The target was a shufflon-specific DNA recombinase from Pseudomonas viridiflava, and the sequence used may represent just one of its domains. The binder was a nanobody, a single antibody domain, of 118 residues.

Target sequence: MIESEIDRGICVSRFEAERTAFHQLIDRYISEIAPKHKGAYSEIKRLEALKRHPLATRIVATLTSSAFARYRDERLNIRKGNTVKRELALFQCVIEVARREWGIHLAENPVRMVSRPSYNDERSRRLDPIEEHICSVP

Starting nanobody: QVKLEESGGGLVQAGGSLRLSCAASGRTSSLTYMGWFRQTPGKERELVAAISLNFGSPHYADSVKGRFTISRDNAKSTVYLQMNSLKPEDTAVYYCAAGRELLDPDYWGPGTQVTVSS

A model of the two together, with the target as the first chain:
Amino acid sequence: MIESEIDRGICVSRFEAERTAFHQLIDRYISEIAPKHKGAYSEIKRLEALKRHPLATRIVATLTSSAFARYRDERLNIRKGNTVKRELALFQCVIEVARREWGIHLAENPVRMVSRPSYNDERSRRLDPIEEHICSVP
Amino acid sequence: QVKLEESGGGLVQAGGSLRLSCAASGRTSSLTYMGWFRQTPGKERELVAAISLNFGSPHYADSVKGRFTISRDNAKSTVYLQMNSLKPEDTAVYYCAAGRELLDPDYWGPGTQVTVSS
């Protein structure tokens, strides 16, 4: 029935977080958001590397703060704190844009409350302009 | 499982125009991006332009912005590169590319030569 299909369409929009894989949000961010930033090439390269991580295959509704804390701890075995901080900031911005602009209904951004790693030269290095604007949506 | 076929290359004088076409066939529903890379002898392939098949947003190398335009058909199986105000520096083999990543394509076409004479 046409009306029930419209109702199912409306009901399906309420479940977008439960049927969307995280890599789909990353791809949308690469397509619509990252090109507007200064240094878009480097940002897209980083986002594509993040898309290769198993976290990106997860359904968005299953993403938790503990999943990103585990990501942080595992990545720190391989990369420096500044790099992992940038990775978490990109994840946070992708999810935040999705929550604000794309109808992905999550009660909270799971990355926001994850504590960031220290990096030893934080005093001597200011954030890149891109990093300061990662969560800025035009 | 995806085949890419380019057409439209050739010889043109500086200031001229060419239009490249690339048709994708096979299992194209898995593709997220299609676009064009180019290569000159002794250099690595470089991105020229790419388009998101899901969102339609184009991406361009700085060297071609304002001169080249990438577009796609409604079926998302063919992309076009309109190349205007061509320069001798645009001389290269142009490869259609497609895949799940913008900067690291999964599939490549055989390439078509574009030669811009001064």

Residues are numbered sequentially along each chain, not by an antibody scheme. All structures and changes in binding described here were predicted by computation, and none was observed in an experiment.

The site was almost entirely helical and had two parts. One ran from the target's Gln24 to Pro35 and included Asp27, Arg28, Ile30, Ser31 and Glu32, with Thr20 in a nearby loop. The nanobody's first two binding loops, CDR1 and CDR2, faced this stretch. The third loop, CDR3, faced the other part, where the target's Tyr41, Ile44 and Lys45 led on to a charged cluster of Glu48, Lys51 and Arg52.

Each design below carried one or more swaps and was compared with the reference, meaning the best design up to that point. The starting nanobody was the first reference.

## Design 1: position 101

With E101F, in CDR3, predicted binding was stronger. The binder's Glu101 had formed a salt bridge with the target's Arg52, but it also lay against the target's Glu48, putting like charges close together. Phe101 gave up the salt bridge and rested against Glu48, Lys51 and Arg52. Elsewhere, the binder's His59 gained contact with the target's Ile30, and its Ser52 lost a hydrogen bond to the target's Ser31.

Charged side chains have hydrocarbon stems that an aromatic ring can cover. The gain probably came from using that surface while removing the repulsion. This design became the reference.

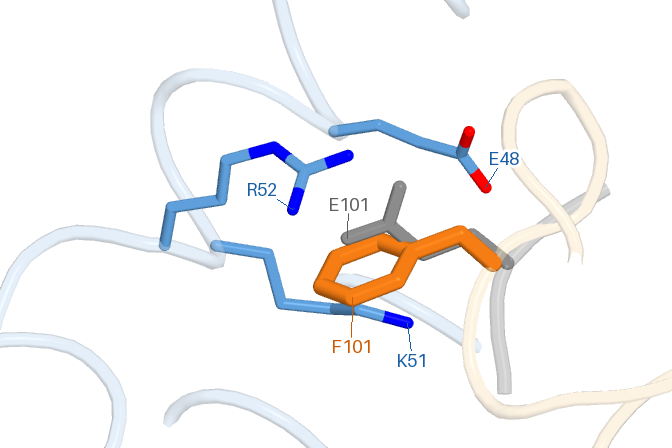
E101F, with the old side chain in gray, the new one in orange, and the target's Glu48, Lys51 and Arg52 in blue. In every panel, a dashed line is a polar contact in that particular model; the description keeps to bonds found in a majority of the models.

## Design 2: position 52

The CDR2 swap S52N was predicted to strengthen binding. The binder's Ser52 had only grazed the target's Ser31, and Asn52 made similarly faint contact with the target's Asp27. Asparagine is a little larger and offers more hydrogen-bonding groups, but these contacts did not explain the gain. The swap was carried forward, so the reference now held Asn52 and Phe101.

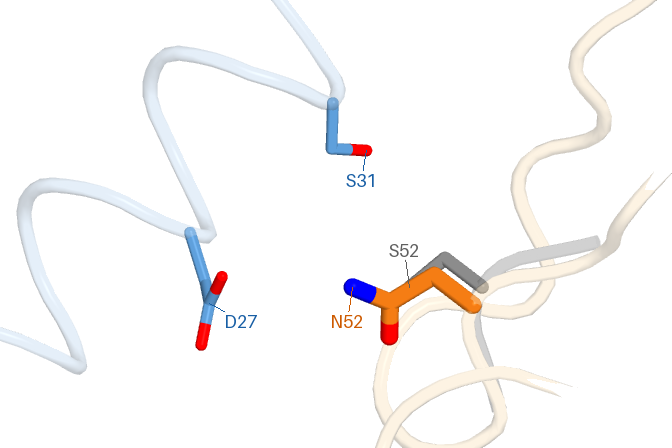
S52N with the target's Asp27 and Ser31.

## Design 3: position 100

R100S, in CDR3, left predicted binding about the same. Both arginine and serine formed a hydrogen bond to the target's Lys51 through their backbone, and the binder's Ser57 picked up contact with the target's Ser31. A backbone bond can survive a change of side chain, which may be why the long, charged arginine was dispensable. The reference was unchanged.

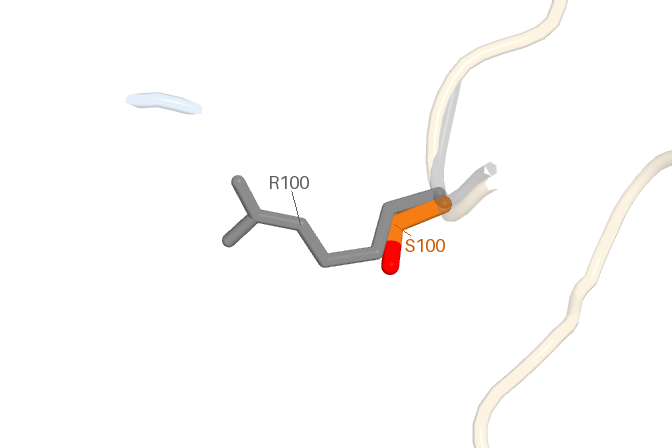
Close-up of R100S, with no target residue near enough to be drawn.

## Design 4: position 55

F55Y, in CDR2, made the modelled interaction much weaker. The binder's Phe55 had lain against the target's Arg28, and Tyr55 did the same. Tyrosine adds only a hydroxyl, a group that can be costly if it loses access to water without finding a partner. The contacts gave no clear explanation for so large a drop, however, and the reference kept Phe55.

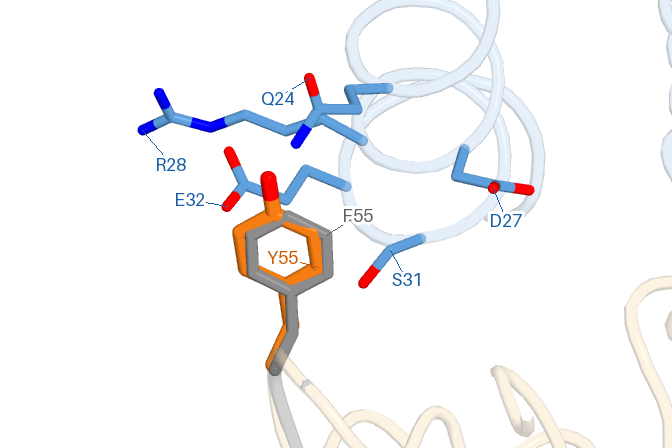
F55Y with the target's Gln24, Asp27, Arg28, Ser31 and Glu32.

## Design 5: positions 33, 101 and 103

The design carrying Y33N + F101Y + L103E was expected to be a much weaker binder. It could not be placed reliably on the target, so its contacts were unknown. In the reference, Tyr33 of CDR1 had touched and hydrogen-bonded to the target's Asp27, while Phe101 covered the charged cluster. The binder's Leu103 had nestled against the target's Tyr41, Ile44 and Lys45, with a backbone hydrogen bond to Glu48.

Asparagine at 33 might have been too short to reach Asp27, and glutamate at 103 would have brought a charge to a largely nonpolar contact. With the swaps made together, none could be singled out, and the design was dropped.

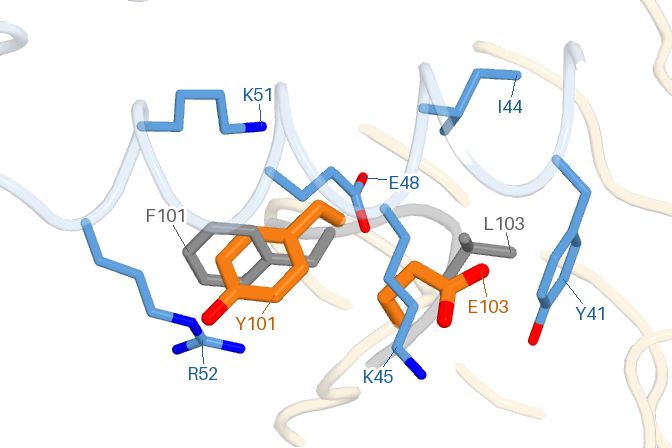
L103E and F101Y laid onto the earlier design's pose, with the target's Tyr41, Ile44, Lys45, Glu48, Lys51 and Arg52.

## Design 6: position 101

F101Y alone was computed to be roughly neutral. Tyr101 covered the target's Glu48, Lys51 and Arg52 just as Phe101 had, suggesting that the ring mattered and the hydroxyl was merely tolerated. It also pointed toward Y33N, L103E or both as the likelier source of the previous design's loss. Phe101 stayed in the reference.

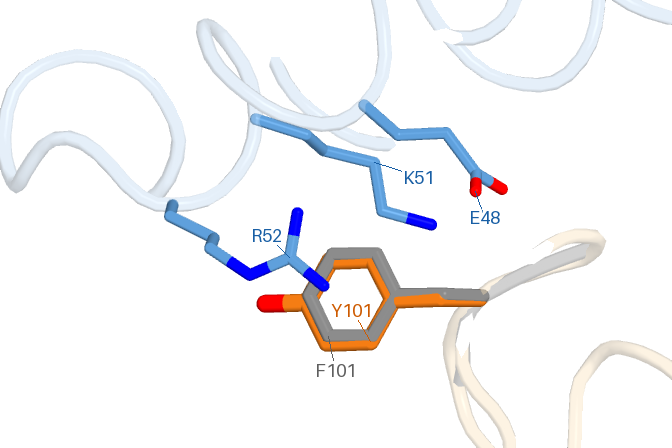
F101Y with the target's Glu48, Lys51 and Arg52.

## Design 7: position 57

After S57T, in CDR2, the modelled interaction was essentially unchanged. The binder's Ser57 had hydrogen-bonded to the target's Ser31. Threonine, which has the same hydroxyl plus a methyl group, kept that bond and also pressed against Ser31. The added contact brought no evident benefit, and the swap was not kept.

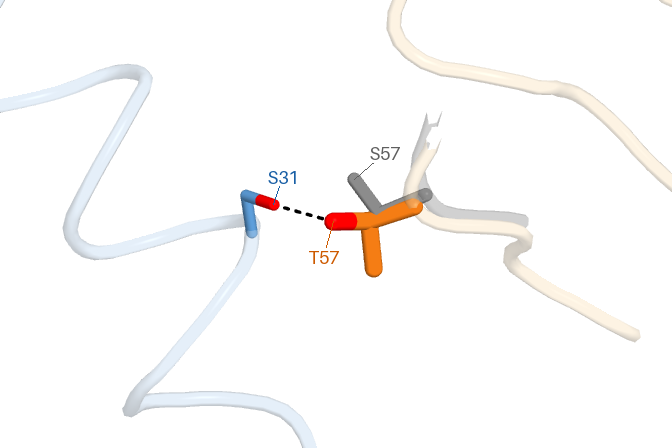
S57T with the target's Ser31.

## Design 8: position 101

F101D was predicted to weaken binding greatly. In place of the ring lying across the charged cluster, Asp101 formed salt bridges with the target's Lys51 and Arg52, while sitting against the like-charged Glu48. The other loops adjusted too. The binder's Thr32 and Tyr33 gained interactions with the target's Asp27, and Asn52 gained a hydrogen bond to the target's Ser31. Meanwhile the binder's Ser57 lost its bond to Ser31, and His59 lost contact with the target's Ile30.

Salt bridges at an exposed surface often yield little, because both charges must shed water to pair. Here they apparently could not offset the missing ring and the renewed repulsion. The reference stood.

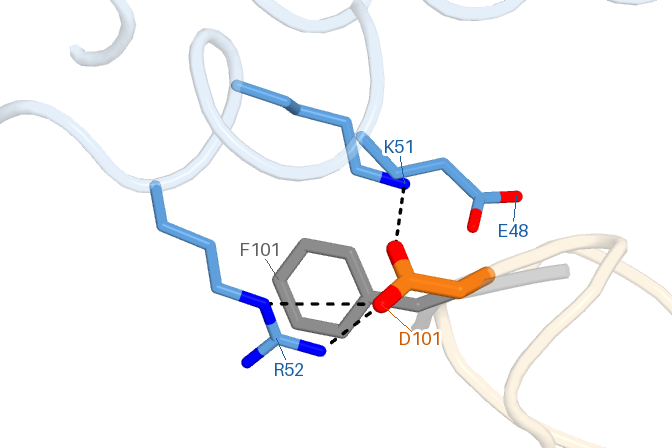
F101D with the target's Glu48, Lys51 and Arg52.

## Design 9: position 104

The CDR3 swap D104P was computed to be highly unfavorable. In the reference, the binder's Asp104 formed a salt bridge with the target's Arg52, whereas the proline variant had no dependable placement on the target. Proline removes the charge and also restricts the backbone, so the loss could have reflected the missing bridge, a distorted loop or both. Asp104 was retained.

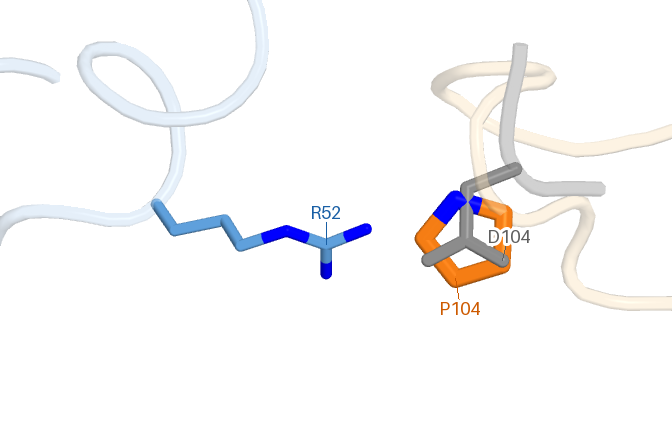
D104P laid onto the earlier design's pose, with the target's Arg52.

## Design 10: position 104

Predicted binding was much weaker with D104F. Phe104 could not form the salt bridge to the target's Arg52 and only brushed Glu48, and the binder's Ser57 lost its hydrogen bond to the target's Ser31. Phenylalanine lacks proline's backbone restriction, so this result strengthened the inference that the acidic side chain itself mattered. The ring that suited position 101 found little to cover here, and the swap was discarded.

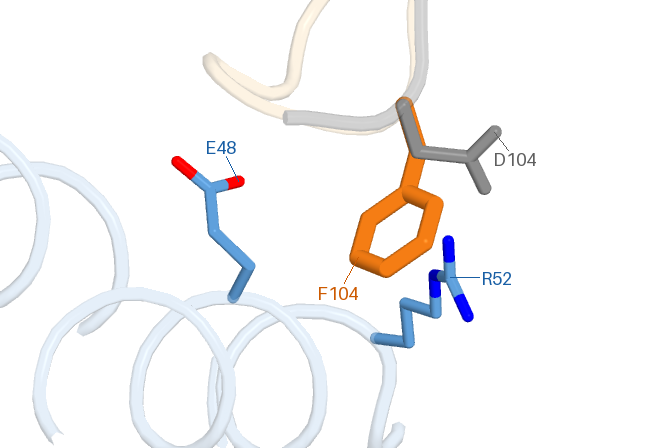
D104F with the target's Glu48 and Arg52.

## Design 11: position 103

L103N, in CDR3, was expected to give a far weaker binder. No trustworthy complex emerged for it. Asparagine is close to leucine in size but polar, making it a poor substitute against the target's Tyr41 ring, Ile44 and the stem of Lys45. Together with the design that contained L103E, this suggested that the patch needed a hydrophobic partner. The reference kept Leu103.

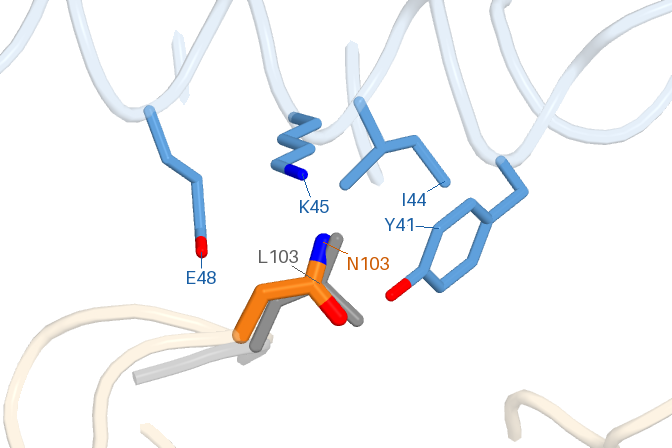
L103N laid onto the earlier design's pose, with the target's Tyr41, Ile44, Lys45 and Glu48.

## Design 12: positions 55, 59 and 100

With F55Y + H59L + R100S, the modelled interaction got stronger. Tyr55 still lay against the target's Arg28, and Ser100 preserved the backbone bond to the target's Lys51. In CDR2, His59 had touched the target's Ile30, while the nonpolar Leu59 touched Ser31 instead. The binder's Ser57 moved its hydrogen bond from the target's Ser31 to Glu32. The binder's Thr32 gained contact with the target's Asp27, and Tyr33 added a hydrogen bond to that residue's backbone.

On their own, F55Y had been computed to be strongly unfavorable and R100S neutral. Leu59 may have let CDR2 settle in a way that accommodated the tyrosine, but H59L was never tried alone, so the credit belonged to the combination. All three swaps entered the reference.

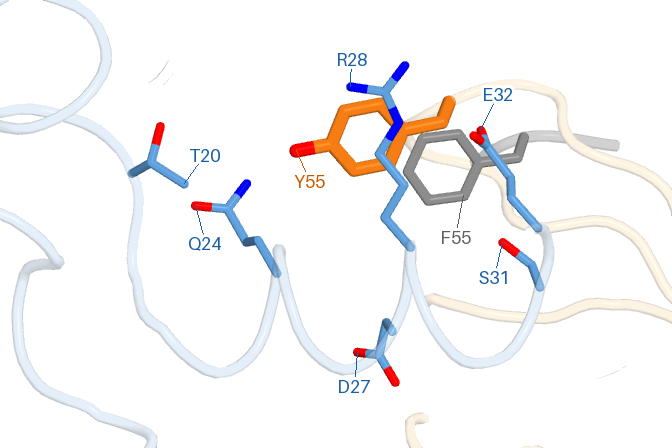
F55Y with the target's Thr20, Gln24, Asp27, Arg28, Ser31 and Glu32.

## Design 13: position 55

Y55D was predicted to weaken binding sharply. The binder's Tyr55 had rested on the target's Arg28, and with aspartate there the nanobody's position became uncertain. An acid might seem a natural partner for arginine, but aspartate is short, lacks a broad flat face, and would have been near the target's acidic Asp27 and Glu32. The position seemed to need a ring, and Tyr55 remained.

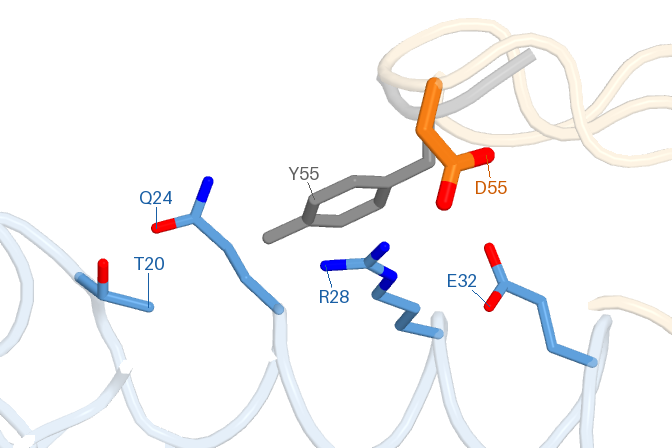
Y55D laid onto the earlier design's pose, with the target's Thr20, Gln24, Arg28 and Glu32.

## Design 14: position 101

Predicted binding was weaker with F101R. Where Phe101 had covered the whole charged cluster, Arg101 lay against the target's Glu48 and brought its positive charge close to the target's Arg52. The binder's Asp104 also lost its salt bridge to Arg52.

Acids at 101 had met a like charge in Glu48, and now a base met one in Arg52. A neutral ring avoided both conflicts, which plausibly explained the whole series at this position. Phe101 was kept.

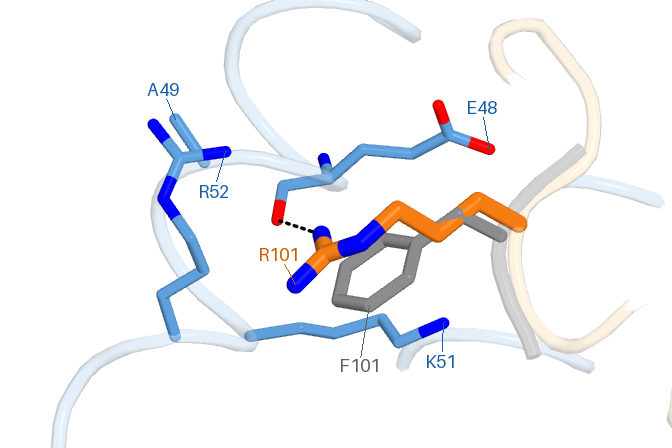
F101R with the target's Glu48, Ala49, Lys51 and Arg52.

## Design 15: position 52

N52H was computed to be very unfavorable. The binder's Asn52 had just skimmed the target's Asp27, Arg28 and Ser31, whereas His52 pressed against Asp27 and Ser31. The binder's Ser57 lost its hydrogen bond and contact with the target's Glu32 and touched Ser31 instead. Leu59 gained contact with the target's Pro35, and Leu103 with the target's Glu48.

These new contacts did not translate into a better outcome. The bulkier ring may have nudged CDR2 out of its preferred position, and the reference kept Asn52.

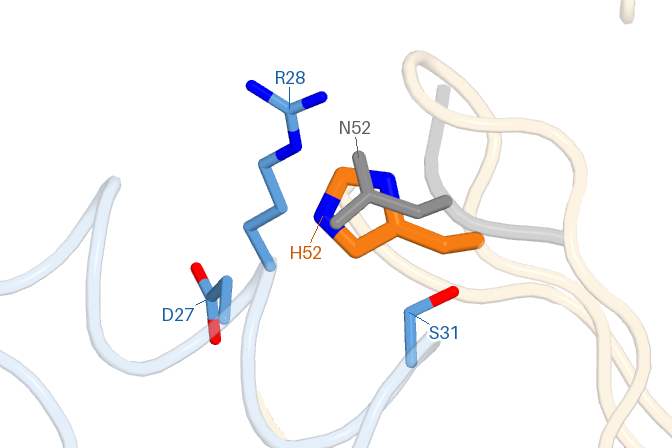
N52H with the target's Asp27, Arg28 and Ser31.

## Design 16: positions 52, 59 and 101

N52Q + L59I + F101Y made the modelled interaction far weaker. The longer Gln52 reached the target's Asp27 and hydrogen-bonded to its backbone, while the binder's Tyr33 lost its own bond to that backbone. Ile59 touched the target's Ser31 as leucine had, and Tyr101 kept the contacts of Phe101. The binder's Ser57 no longer rested against the target's Glu32.

F101Y had been neutral in an earlier reference, so suspicion fell on the CDR2 swaps. Crowding at 52 would fit the histidine result, but isoleucine's different branching could also have contributed. None of the swaps was kept.

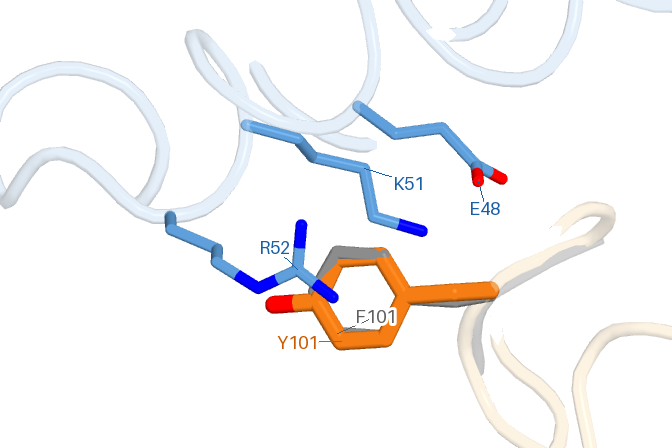
F101Y with the target's Glu48, Lys51 and Arg52.

## Design 17: positions 55, 102 and 104

The design with Y55F + L102I + D104P was expected to be a much weaker binder. Its placement on the target was too uncertain to read contacts from. In the reference, Tyr55 had lain on the target's Arg28, Leu102 of CDR3 had touched Ile44 and made a backbone hydrogen bond to Glu48, and Asp104 had paired with Arg52.

D104P alone had already caused a large predicted loss, making it the likeliest cause. The effects of the two more conservative swaps could not be separated from it, and the reference was unchanged.

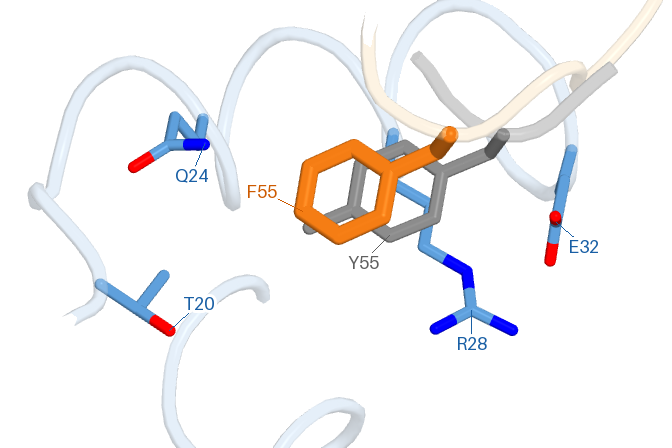
Y55F with the target's Thr20, Gln24, Arg28 and Glu32.

## The best design and what the predictions favored

Design 12 was the best overall, carrying S52N + F55Y + H59L + R100S + E101F relative to the start. Its predicted binding was much stronger than the starting nanobody's, and its interface was modelled with confidence.

Final nanobody: QVKLEESGGGLVQAGGSLRLSCAASGRTSSLTYMGWFRQTPGKERELVAAINLNYGSPLYADSVKGRFTISRDNAKSTVYLQMNSLKPEDTAVYYCAAGSFLLDPDYWGPGTQVTVSS

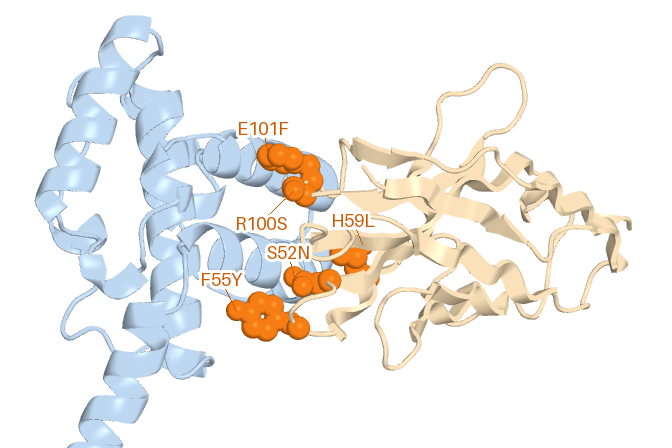
The whole final complex, with the target in pale blue, the binder in pale orange, and side chains that differ from the start as orange spheres.

In CDR3, the predictions favored a neutral aromatic ring at 101 across the target's Glu48, Lys51 and Arg52, a hydrophobic leucine at 103 against Tyr41, Ile44 and Lys45, and an aspartate at 104 paired with Arg52. The binder's Leu102 also touched the target's Ile44, though it was never varied alone. Position 100 bonded through its backbone and accepted either arginine or serine.

On the other part of the site, the favored design kept the binder's Thr32 and Tyr33 against the target's Asp27. It had a compact asparagine at 52, a small hydroxyl-bearing residue at 57, and an aromatic ring at 55 over the target's Arg28. Tyrosine at 55 was favorable only in the combination that included Leu59 and Ser100.

The predictions argued against a charge of either sign at 101, a polar residue at 103, removal of the acid at 104, an acid at 55, and probably anything larger than asparagine at 52. Although this target's surface was rich in charges, the computed binding favored covering much of it with rings and leucines, and keeping the salt bridge from the binder's Asp104 to the target's Arg52.